# Tuning a minibinder against an Aspergillus tanneri protein

The target is the RBP protein of Aspergillus tanneri, or possibly one domain of it. Its binding site combines a largely hydrophobic helical surface with neighbouring loops.

Target sequence: MAELLHSSTIPTIPTIPAKIPALSEPTNVEGRYRWMLTPTERSRVALMLHCDVSEITLDSIVMRQDREACNGCGKYVGLDDFVYNAKRLGVHSPAFMIDVLRECGESNGNMRKTGQSHILECSECGSMYKKRYAYV

Starting minibinder, 75 residues: MILYSSPKLRIEEDDEYFYIYFKKSRIYVEREALDEFLKEEGMSLEEFVEIFKNPGGLLIFILYLLPPGAKEERR

In silico complex, binder last:
């Protein structure tokens, strides 16, 4: 284990970030990505829905795209951005969204070939993510 | 008329509305609005219902796959 202050090699400023979290992984189906939901995502969703984080039991979602970083602020797209955008739409109550998030389950076997895709506004800075996201 | 029923989800229609019942909520939309939406999306009603048979399909509602004018009632 290398100690930061005891390393005599200064050229390697700690750019090893709090490591790239395992934000997503490919699935058995080519072109599908499982987004592993982070504690930060869960907490932000719970805040947006005015509930306890323990009610956000979903572990992952399967998407047609890997996560991208926001061009405006660097935030990786997450479930919190989807909930933020859904709240702005104004159709669904927080309670309904909580019910859905609790019941969705982690697996999604329905591979819709002509599914819709969405452009998302970043919940941190308001910039639009570049990719369209389709849930599978 | 019942289009789909499971322990967690019921989907119904009548001459006026399409309904999705989930836990304490009902989502409903006028059939005319739904038909127009489906035509624009190039999707049949059967294909639309299939989305919701998958447990993850309800996330689509919070991801903007809603016909215009959809509404929610909650108990």
């Amino acid at each position: 284990m290398a100690e930061l202050l005891h390393s005599s090699t200064i050229p390697t400023i700690p750019t090893i970030p709090a490591k790239i979290p395992a934000l997503s992984e490919p699935t058995n189906v080519e072109g599908r990505y499982r987004w592993m939901l982070t504690p930060t995502e869960r907490s932000r969703v719970a805040l947006m829905l005015h509930c306890d984080v323990s009610e956000i039991t979903l572990d992952s979602i399967v998407m047609r795209q890997d996560r991208e970083a926001c061009n405006g602020c660097g935030k990786y797209v997450g479930l919190d951005d989807f909930v933020y955008n859904a709240k702005r739409l104004g159709v669904h109550s927080p309670a309904f969204m909580i019910d859905v998030l609790r019941e969705c389950g982690e697996s999604n076997g329905n591979m819709r070939k002509t599914g819709q895709s969405h452009i998302l506004e970043c919940s941190e800075c308001g910039s639009m993510y570049k990719k369209r996201y389709a849930y599978v | 008329m019942i289009l789909y029923s499971s322990p967690k989800l019921r989907i119904e229609e009548d001459d006026e509305y399409f309904y999705i019942y989930f836990k304490k909520s009902r989502i409903y939309v006028e059939r005319e609005a739904l038909d127009e939406f489906l035509k624009e999306e190039g999707m049949s009603l059967e294909e639309f219902v299939e989305i919701f048979k998958n447990p993850g399909g309800l996330l689509i509602f919070i991801l903007y796959l809603l016909p215009p004018g959809a509404k929610e009632e909650r108990r």

The binder's strands lie against target F96, D99, V100 and E103, while its third helix reaches target F82, M97 and Y135. All structures and binding effects described here are model predictions, not experimental findings.

Each variant is compared with the reference, the best design so far. Changes are carried forward only when a variant becomes the new reference.

## 1. I51V

I51V leaves predicted affinity essentially unchanged. In the binder's second helix, I51 only grazes target N110, and the shorter valine grazes target T114 instead. There seems to be little packing here to lose.

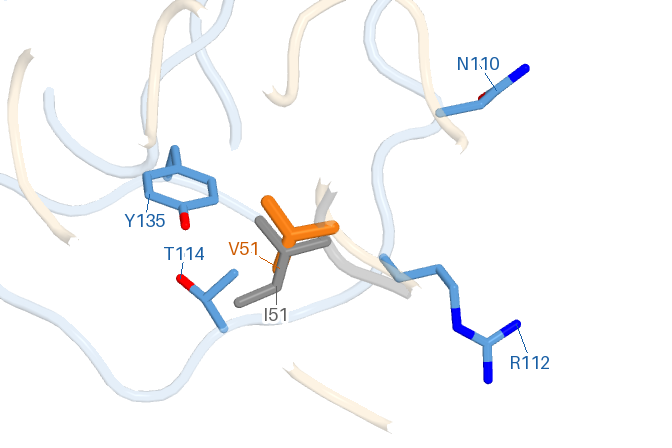
I51V, with the old side chain in gray, the new one in orange and target N110, R112, T114 and Y135 in blue. In every panel, a dashed line is a polar contact in that particular model; the text goes by what most predictions agree on, which may be fewer bonds.

## 2. L63V

With L63V, the modelled interaction is about as strong as before. Both residues pack against target F82 from the third helix, suggesting that a somewhat smaller branched hydrophobic group can serve this aromatic surface.

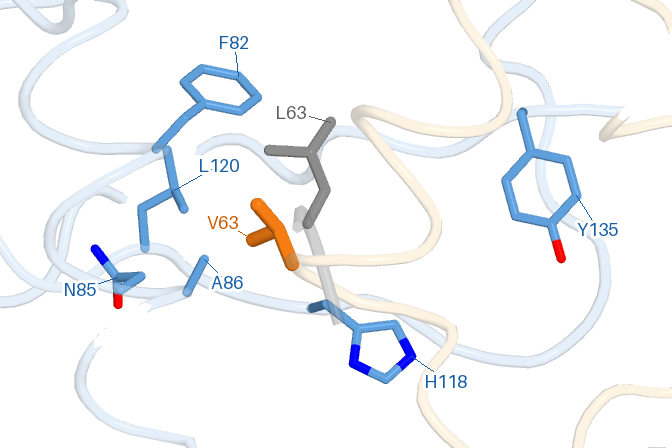
L63V among target residues including F82, A86 and Y135.

## 3. S25L

S25L is predicted to destabilize the complex greatly. S25, in the binder's fourth strand, rests against target F96, and the variant has no reliably modelled binding position. Although leucine generally suits an aromatic neighbour, this spot probably lacks room for it.

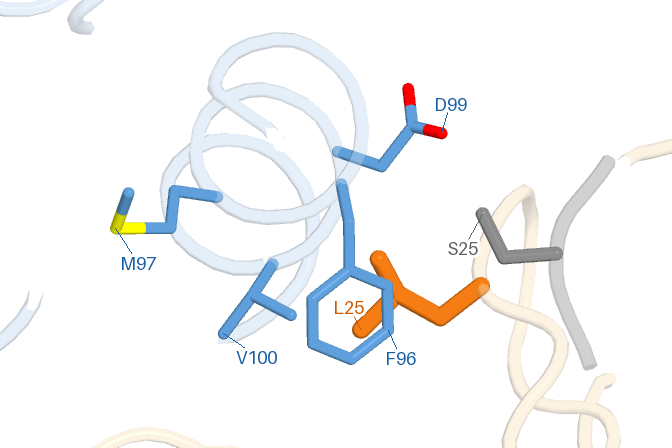
S25L overlaid on the earlier design's pose, near target F96, M97, D99 and V100.

## 4. F22G/A70I

F22G/A70I is a far poorer predicted binder. In the reference, third-strand F22 covers target F96, D99, V100 and E103, while loop residue A70 brushes target V91. The variant cannot be placed with confidence. Losing the ring is a plausible cause, but crowding by isoleucine may contribute.

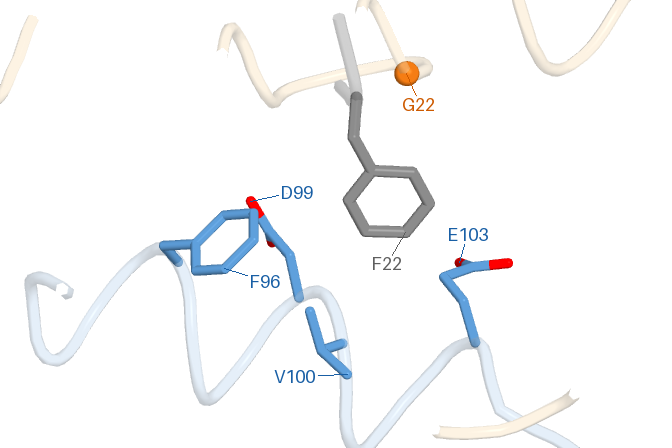
F22G overlaid on the earlier design's pose, facing target F96, D99, V100 and E103.

## 5. E50D

E50D performs like the reference in silico. Neither side chain makes lasting contact with the target from this second-helix position, so shortening it while keeping its charge apparently matters little.

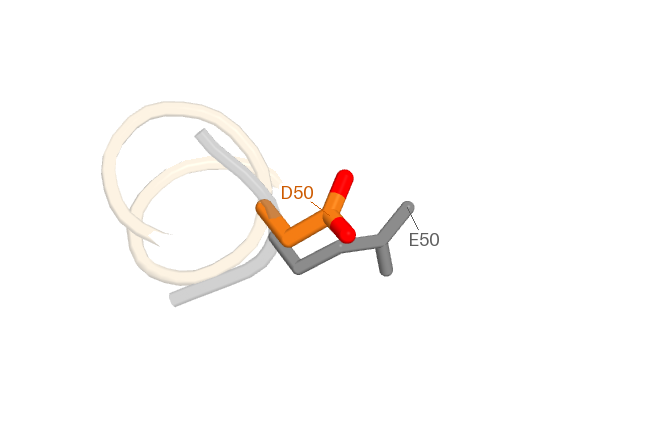
E50D, with no target residue near enough to draw.

## 6. F22W/I60V

Predicted affinity holds steady with F22W/I60V. Tryptophan covers the same target residues as phenylalanine, and valine in the third helix preserves packing against target Y135. Binder I62 gains contacts with target F82, V83 and L101, without net benefit. Position 22 appears to accept a larger aromatic ring.

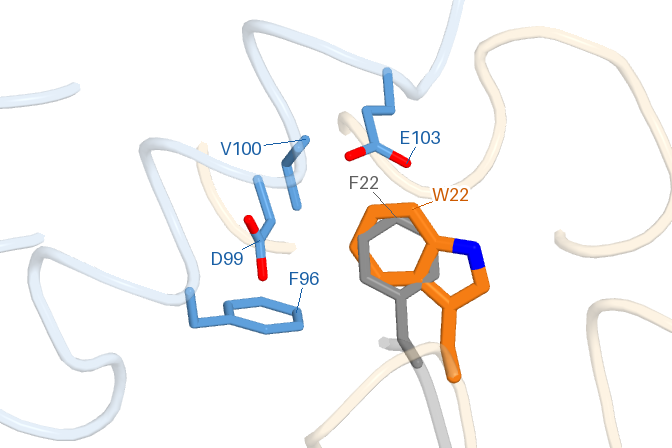
F22W beside target F96, D99, V100 and E103.

## 7. N54R

N54R increases predicted affinity and becomes the reference. In a binder loop, asparagine hydrogen-bonds to target N108 and touches N110, whereas arginine lies against target M111. Binder M43 and I51 now meet target T114, and binder G56 forms a backbone hydrogen bond with target C104. Binder I60 and Y64 lose their respective contacts with target Y135 and H118.

Arginine's long aliphatic stem suits methionine and may help settle this target loop against the binder.

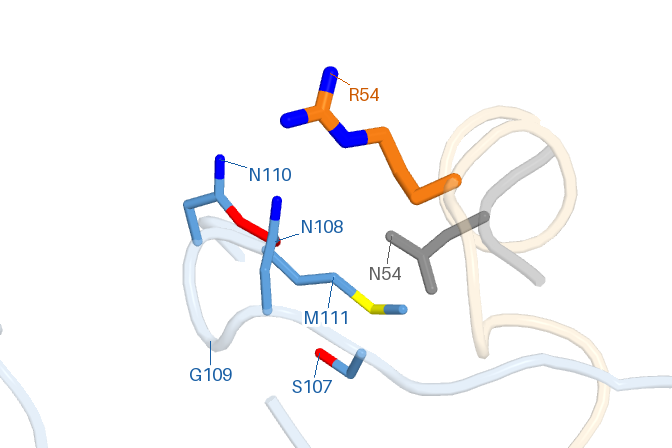
N54R beside target residues S107 through M111.

## 8. L63A

L63A weakens the modelled interaction. In the current reference, leucine reaches target F82 and Y135, but alanine keeps only F82. The binder shifts, and its G56 loses hydrogen bonds to target C104 and Y135. Since valine is tolerated in the starting design, alanine probably falls below the bulk needed to seat the third helix.

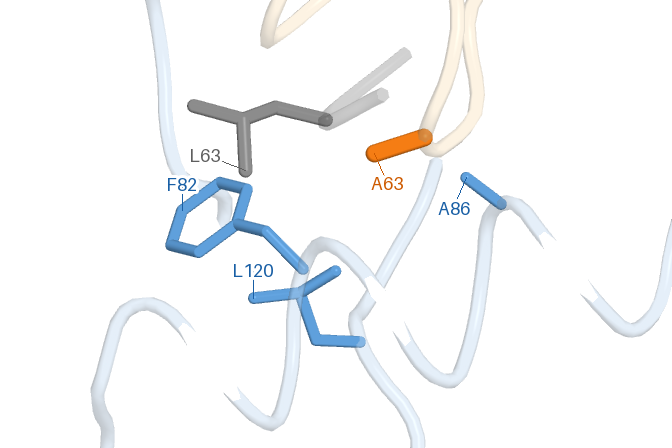
L63A near target F82, A86 and L120, with the old binder overlaid on the new pose.

## 9. G42D

G42D has no appreciable effect on the predicted stability of the complex. This binder loop residue hydrogen-bonds to target K113 through its backbone, as does its replacement. Adding a negative charge near that lysine brings no evident advantage.

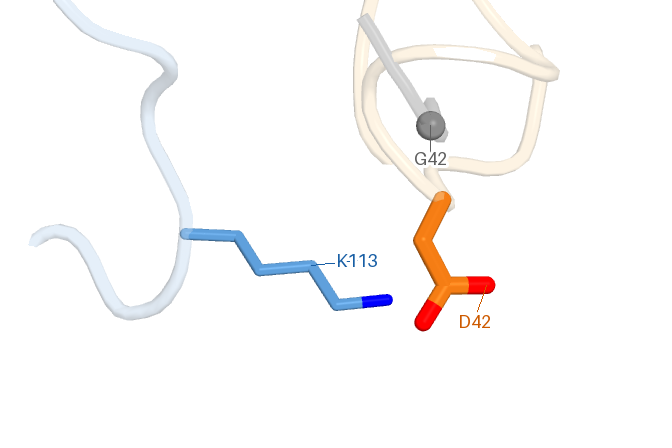
G42D next to target K113.

## 10. R54N/Y64F

R54N/Y64F underperforms in silico. The restored asparagine gives up target M111 and only skims N110. In the loop after the third helix, tyrosine's packing against target G115, Q116 and S117 gives way to phenylalanine's against L120. Binder G56 also loses its hydrogen bonds to the target. Undoing N54R could explain the decline, so the effect of Y64F remains uncertain.

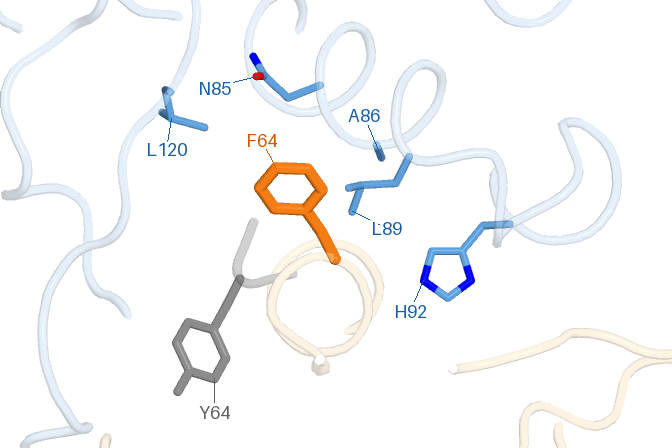
Y64F near target residues including L89, H92 and L120, with the old binder overlaid on the new pose.

## 11. R54H

Predicted affinity decreases with R54H. Histidine still meets target M111, so that contact alone cannot explain arginine's advantage. Binder L59, F61 and I62 lose contact with target L58, F96 and V83, respectively. Arginine's reach and flexibility may support the neighbouring helix's fit better than histidine or asparagine can.

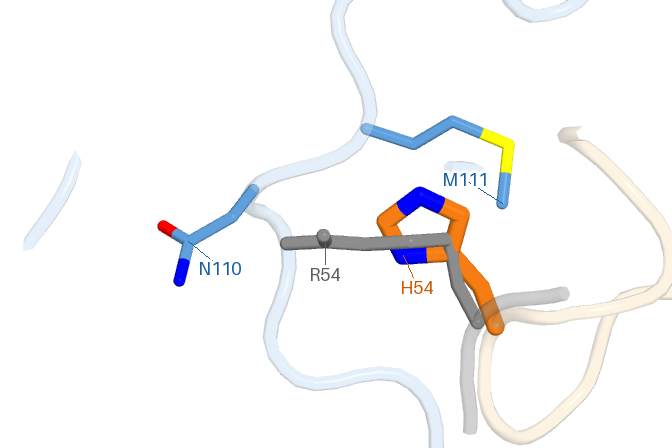
R54H alongside target N110 and M111.

## 12. L59D

L59D makes the modelled interaction much weaker. From the third helix, leucine packs against target L58, C104 and Y135, whereas aspartate only grazes target V100 and M111. The binder moves, losing the contact between its R54 and target M111. A short, charged group is probably costly to bury in this hydrophobic patch.

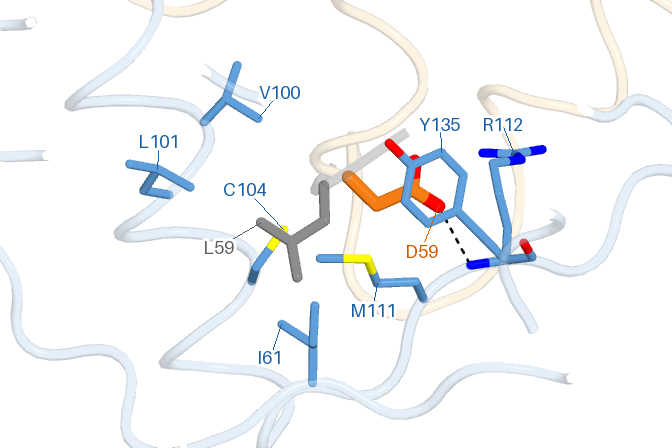
L59D among target residues including V100, C104, M111 and Y135.

## 13. L66F

L66F is neither a better nor a poorer predicted binder. Both side chains make only glancing contact with target H92 from this loop position, so the added aromatic surface seems to go unused.

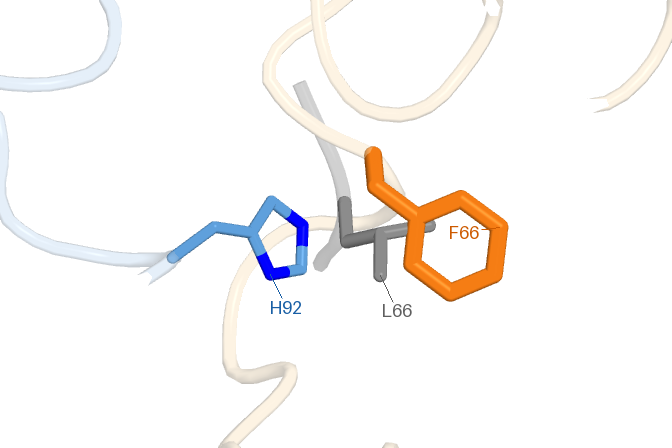
L66F near target H92.

## 14. F61L/I62W

Predicted affinity falls sharply with F61L/I62W, both in the third helix. Position 61 exchanges packing against target H92 and F96 for a backbone hydrogen bond to H92. Tryptophan at 62 loses target F82 but adds L79, H92 and F96, while binder M43, I51 and R54 lose their packing on the target loop.

The bulky ring may disturb the wider fit, though the removal of binder F61 could also be responsible.

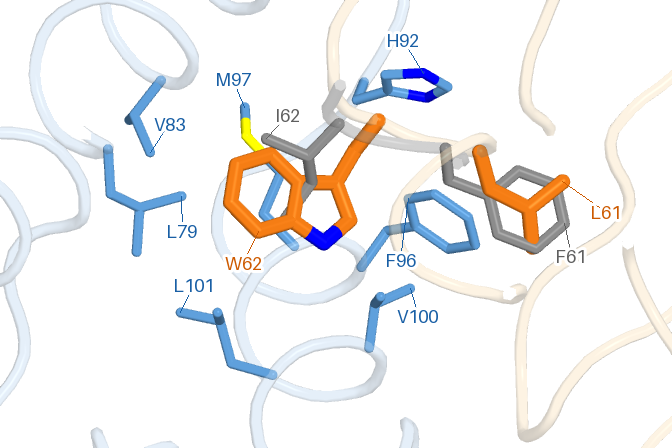
F61L/I62W among target residues including L79, H92, F96 and M97.

## 15. L59Y/L63W

L59Y/L63W underperforms by a wide margin in silico. Tyrosine loses target Y135 but reaches V100 and hydrogen-bonds to the target G105 backbone. Tryptophan keeps target F82 and Y135 and adds I61 and M63. Again, packing against target M111 and T114 is lost, suggesting that these enlarged helix residues together gain local contacts at the expense of the adjoining interface.

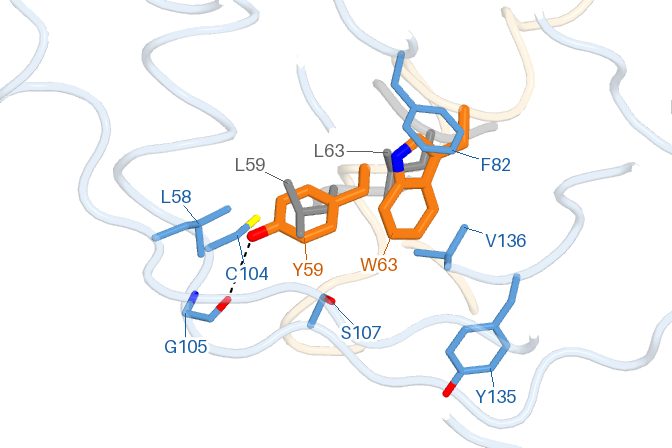
L59Y/L63W with target residues including L58, F82, G105 and Y135.

## 16. F22D/L65Y

F22D/L65Y is predicted to destabilize the complex severely, and no dependable bound arrangement emerges. Aspartate replaces the ring beside target F96 and V100 with a charge that target D99 and E103 probably repel. Tyrosine may also crowd the place where binder loop residue L65 meets target A86, L89, V91 and H118. The two effects cannot be separated.

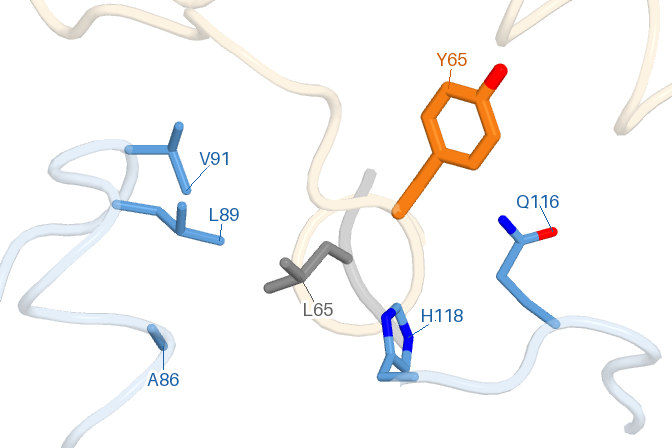
L65Y beside target A86, L89, V91, Q116 and H118.

## 17. K8G/F61Y

The modelled interaction gets far weaker with K8G/F61Y. Glycine removes the loop lysine's hydrogen bond to the target E103 backbone. Tyrosine retains packing against target H92 and F96 and adds a hydrogen bond to H92, yet the binder shifts and its G56 loses its bonds to the target. Either a looser loop or the added hydroxyl could underlie the movement.

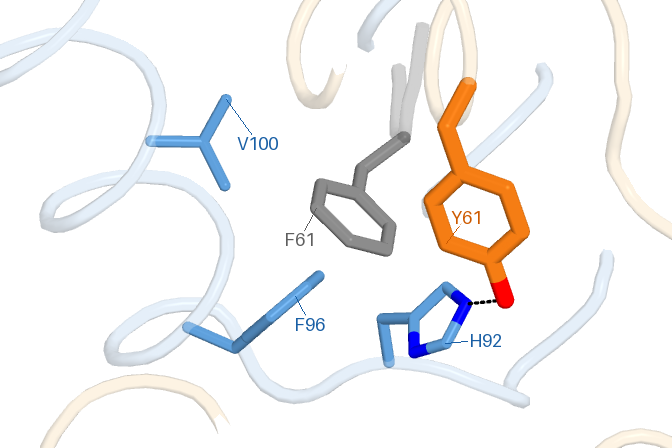
F61Y facing target H92, F96 and V100.

## 18. I62M/L66T

I62M/L66T is predicted to stabilize the complex and joins N54R in the new reference. Methionine keeps target M97, V100 and L101, trading F82 and V83 for H92 and F96. Where leucine only brushes target H92, threonine hydrogen-bonds to it and packs against target L89, V91 and H92.

A flexible, unbranched chain may suit the hydrophobic surface, and a small hydroxyl-bearing one the histidine at its edge. Neither change is tested alone, so the gain belongs to the pair.

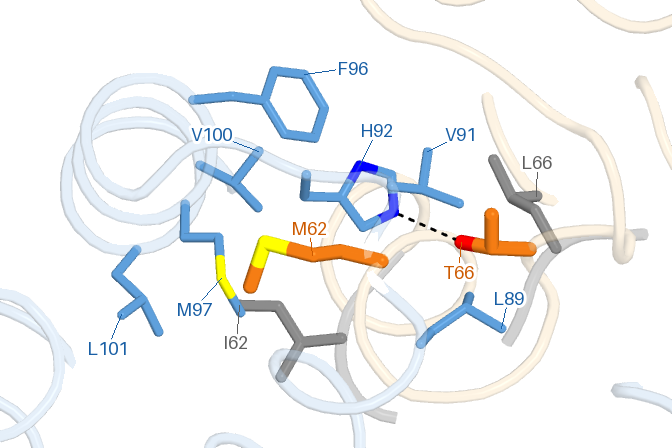
I62M/L66T among target residues including L89, V91, H92, F96 and M97.

## 19. L59Y

L59Y yields a poorer predicted binder. Leucine sits against target V100, C104 and Y135. Tyrosine keeps C104 but otherwise turns to target L58, I61, L79, L101 and S107. Together with L59D, this suggests that the position needs a hydrophobic group of moderate size, and that broader contact need not mean better fit.

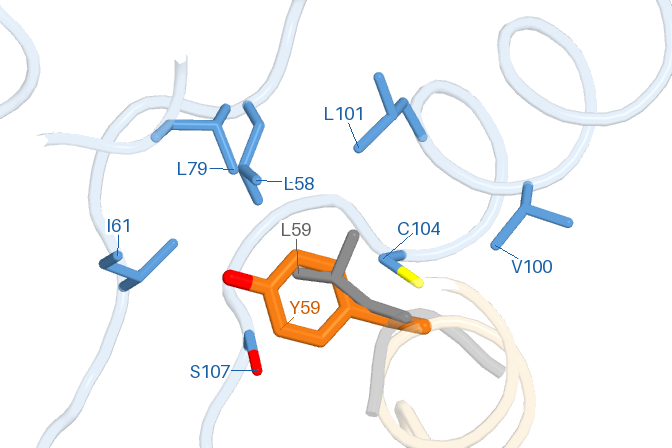
L59Y among target residues including L58, I61, L79 and C104.

## What the target wants from a binder

The best design is N54R/I62M/L66T. It far outperforms the starting binder in silico, and its interface is predicted with confidence.

Final sequence: MILYSSPKLRIEEDDEYFYIYFKKSRIYVEREALDEFLKEEGMSLEEFVEIFKRPGGLLIFMLYLTPPGAKEERR

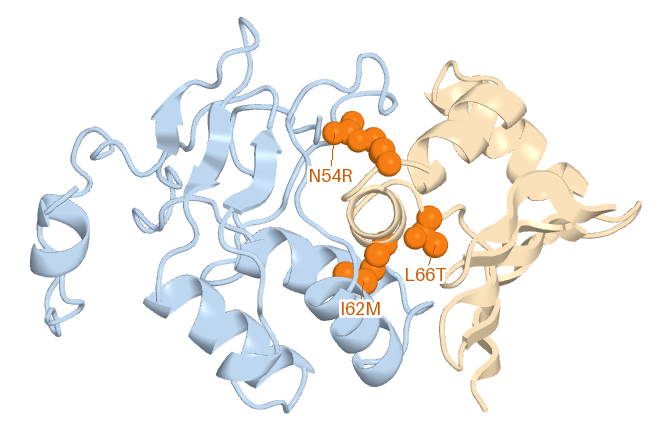
The whole final complex, with the target pale blue, the binder pale orange and the changed side chains as orange spheres.

The predictions favor moderately sized hydrophobic residues on the binder's third helix: L59, M62 and L63 cover target F82, M97, V100 and Y135, with binder F61 beside target H92. On the binder's strands, they favor an aromatic residue at 22 and a small one at 25, both against target F96.

Around this core, they favor arginine at 54 against target M111 and, together with methionine at 62, threonine at 66 bonded to target H92. The backbone bond from binder G56 to target C104 accompanies both improved designs. Binder K8, K23 and R74 form salt bridges with target E103 or D99, though their individual value is untested.

The models argue against aspartate or tyrosine at binder position 59, alanine at 63 and leucine at 25. Combinations that remove the ring at 22, put tryptophan at 62 or 63, or pair K8G with F61Y are also disfavored.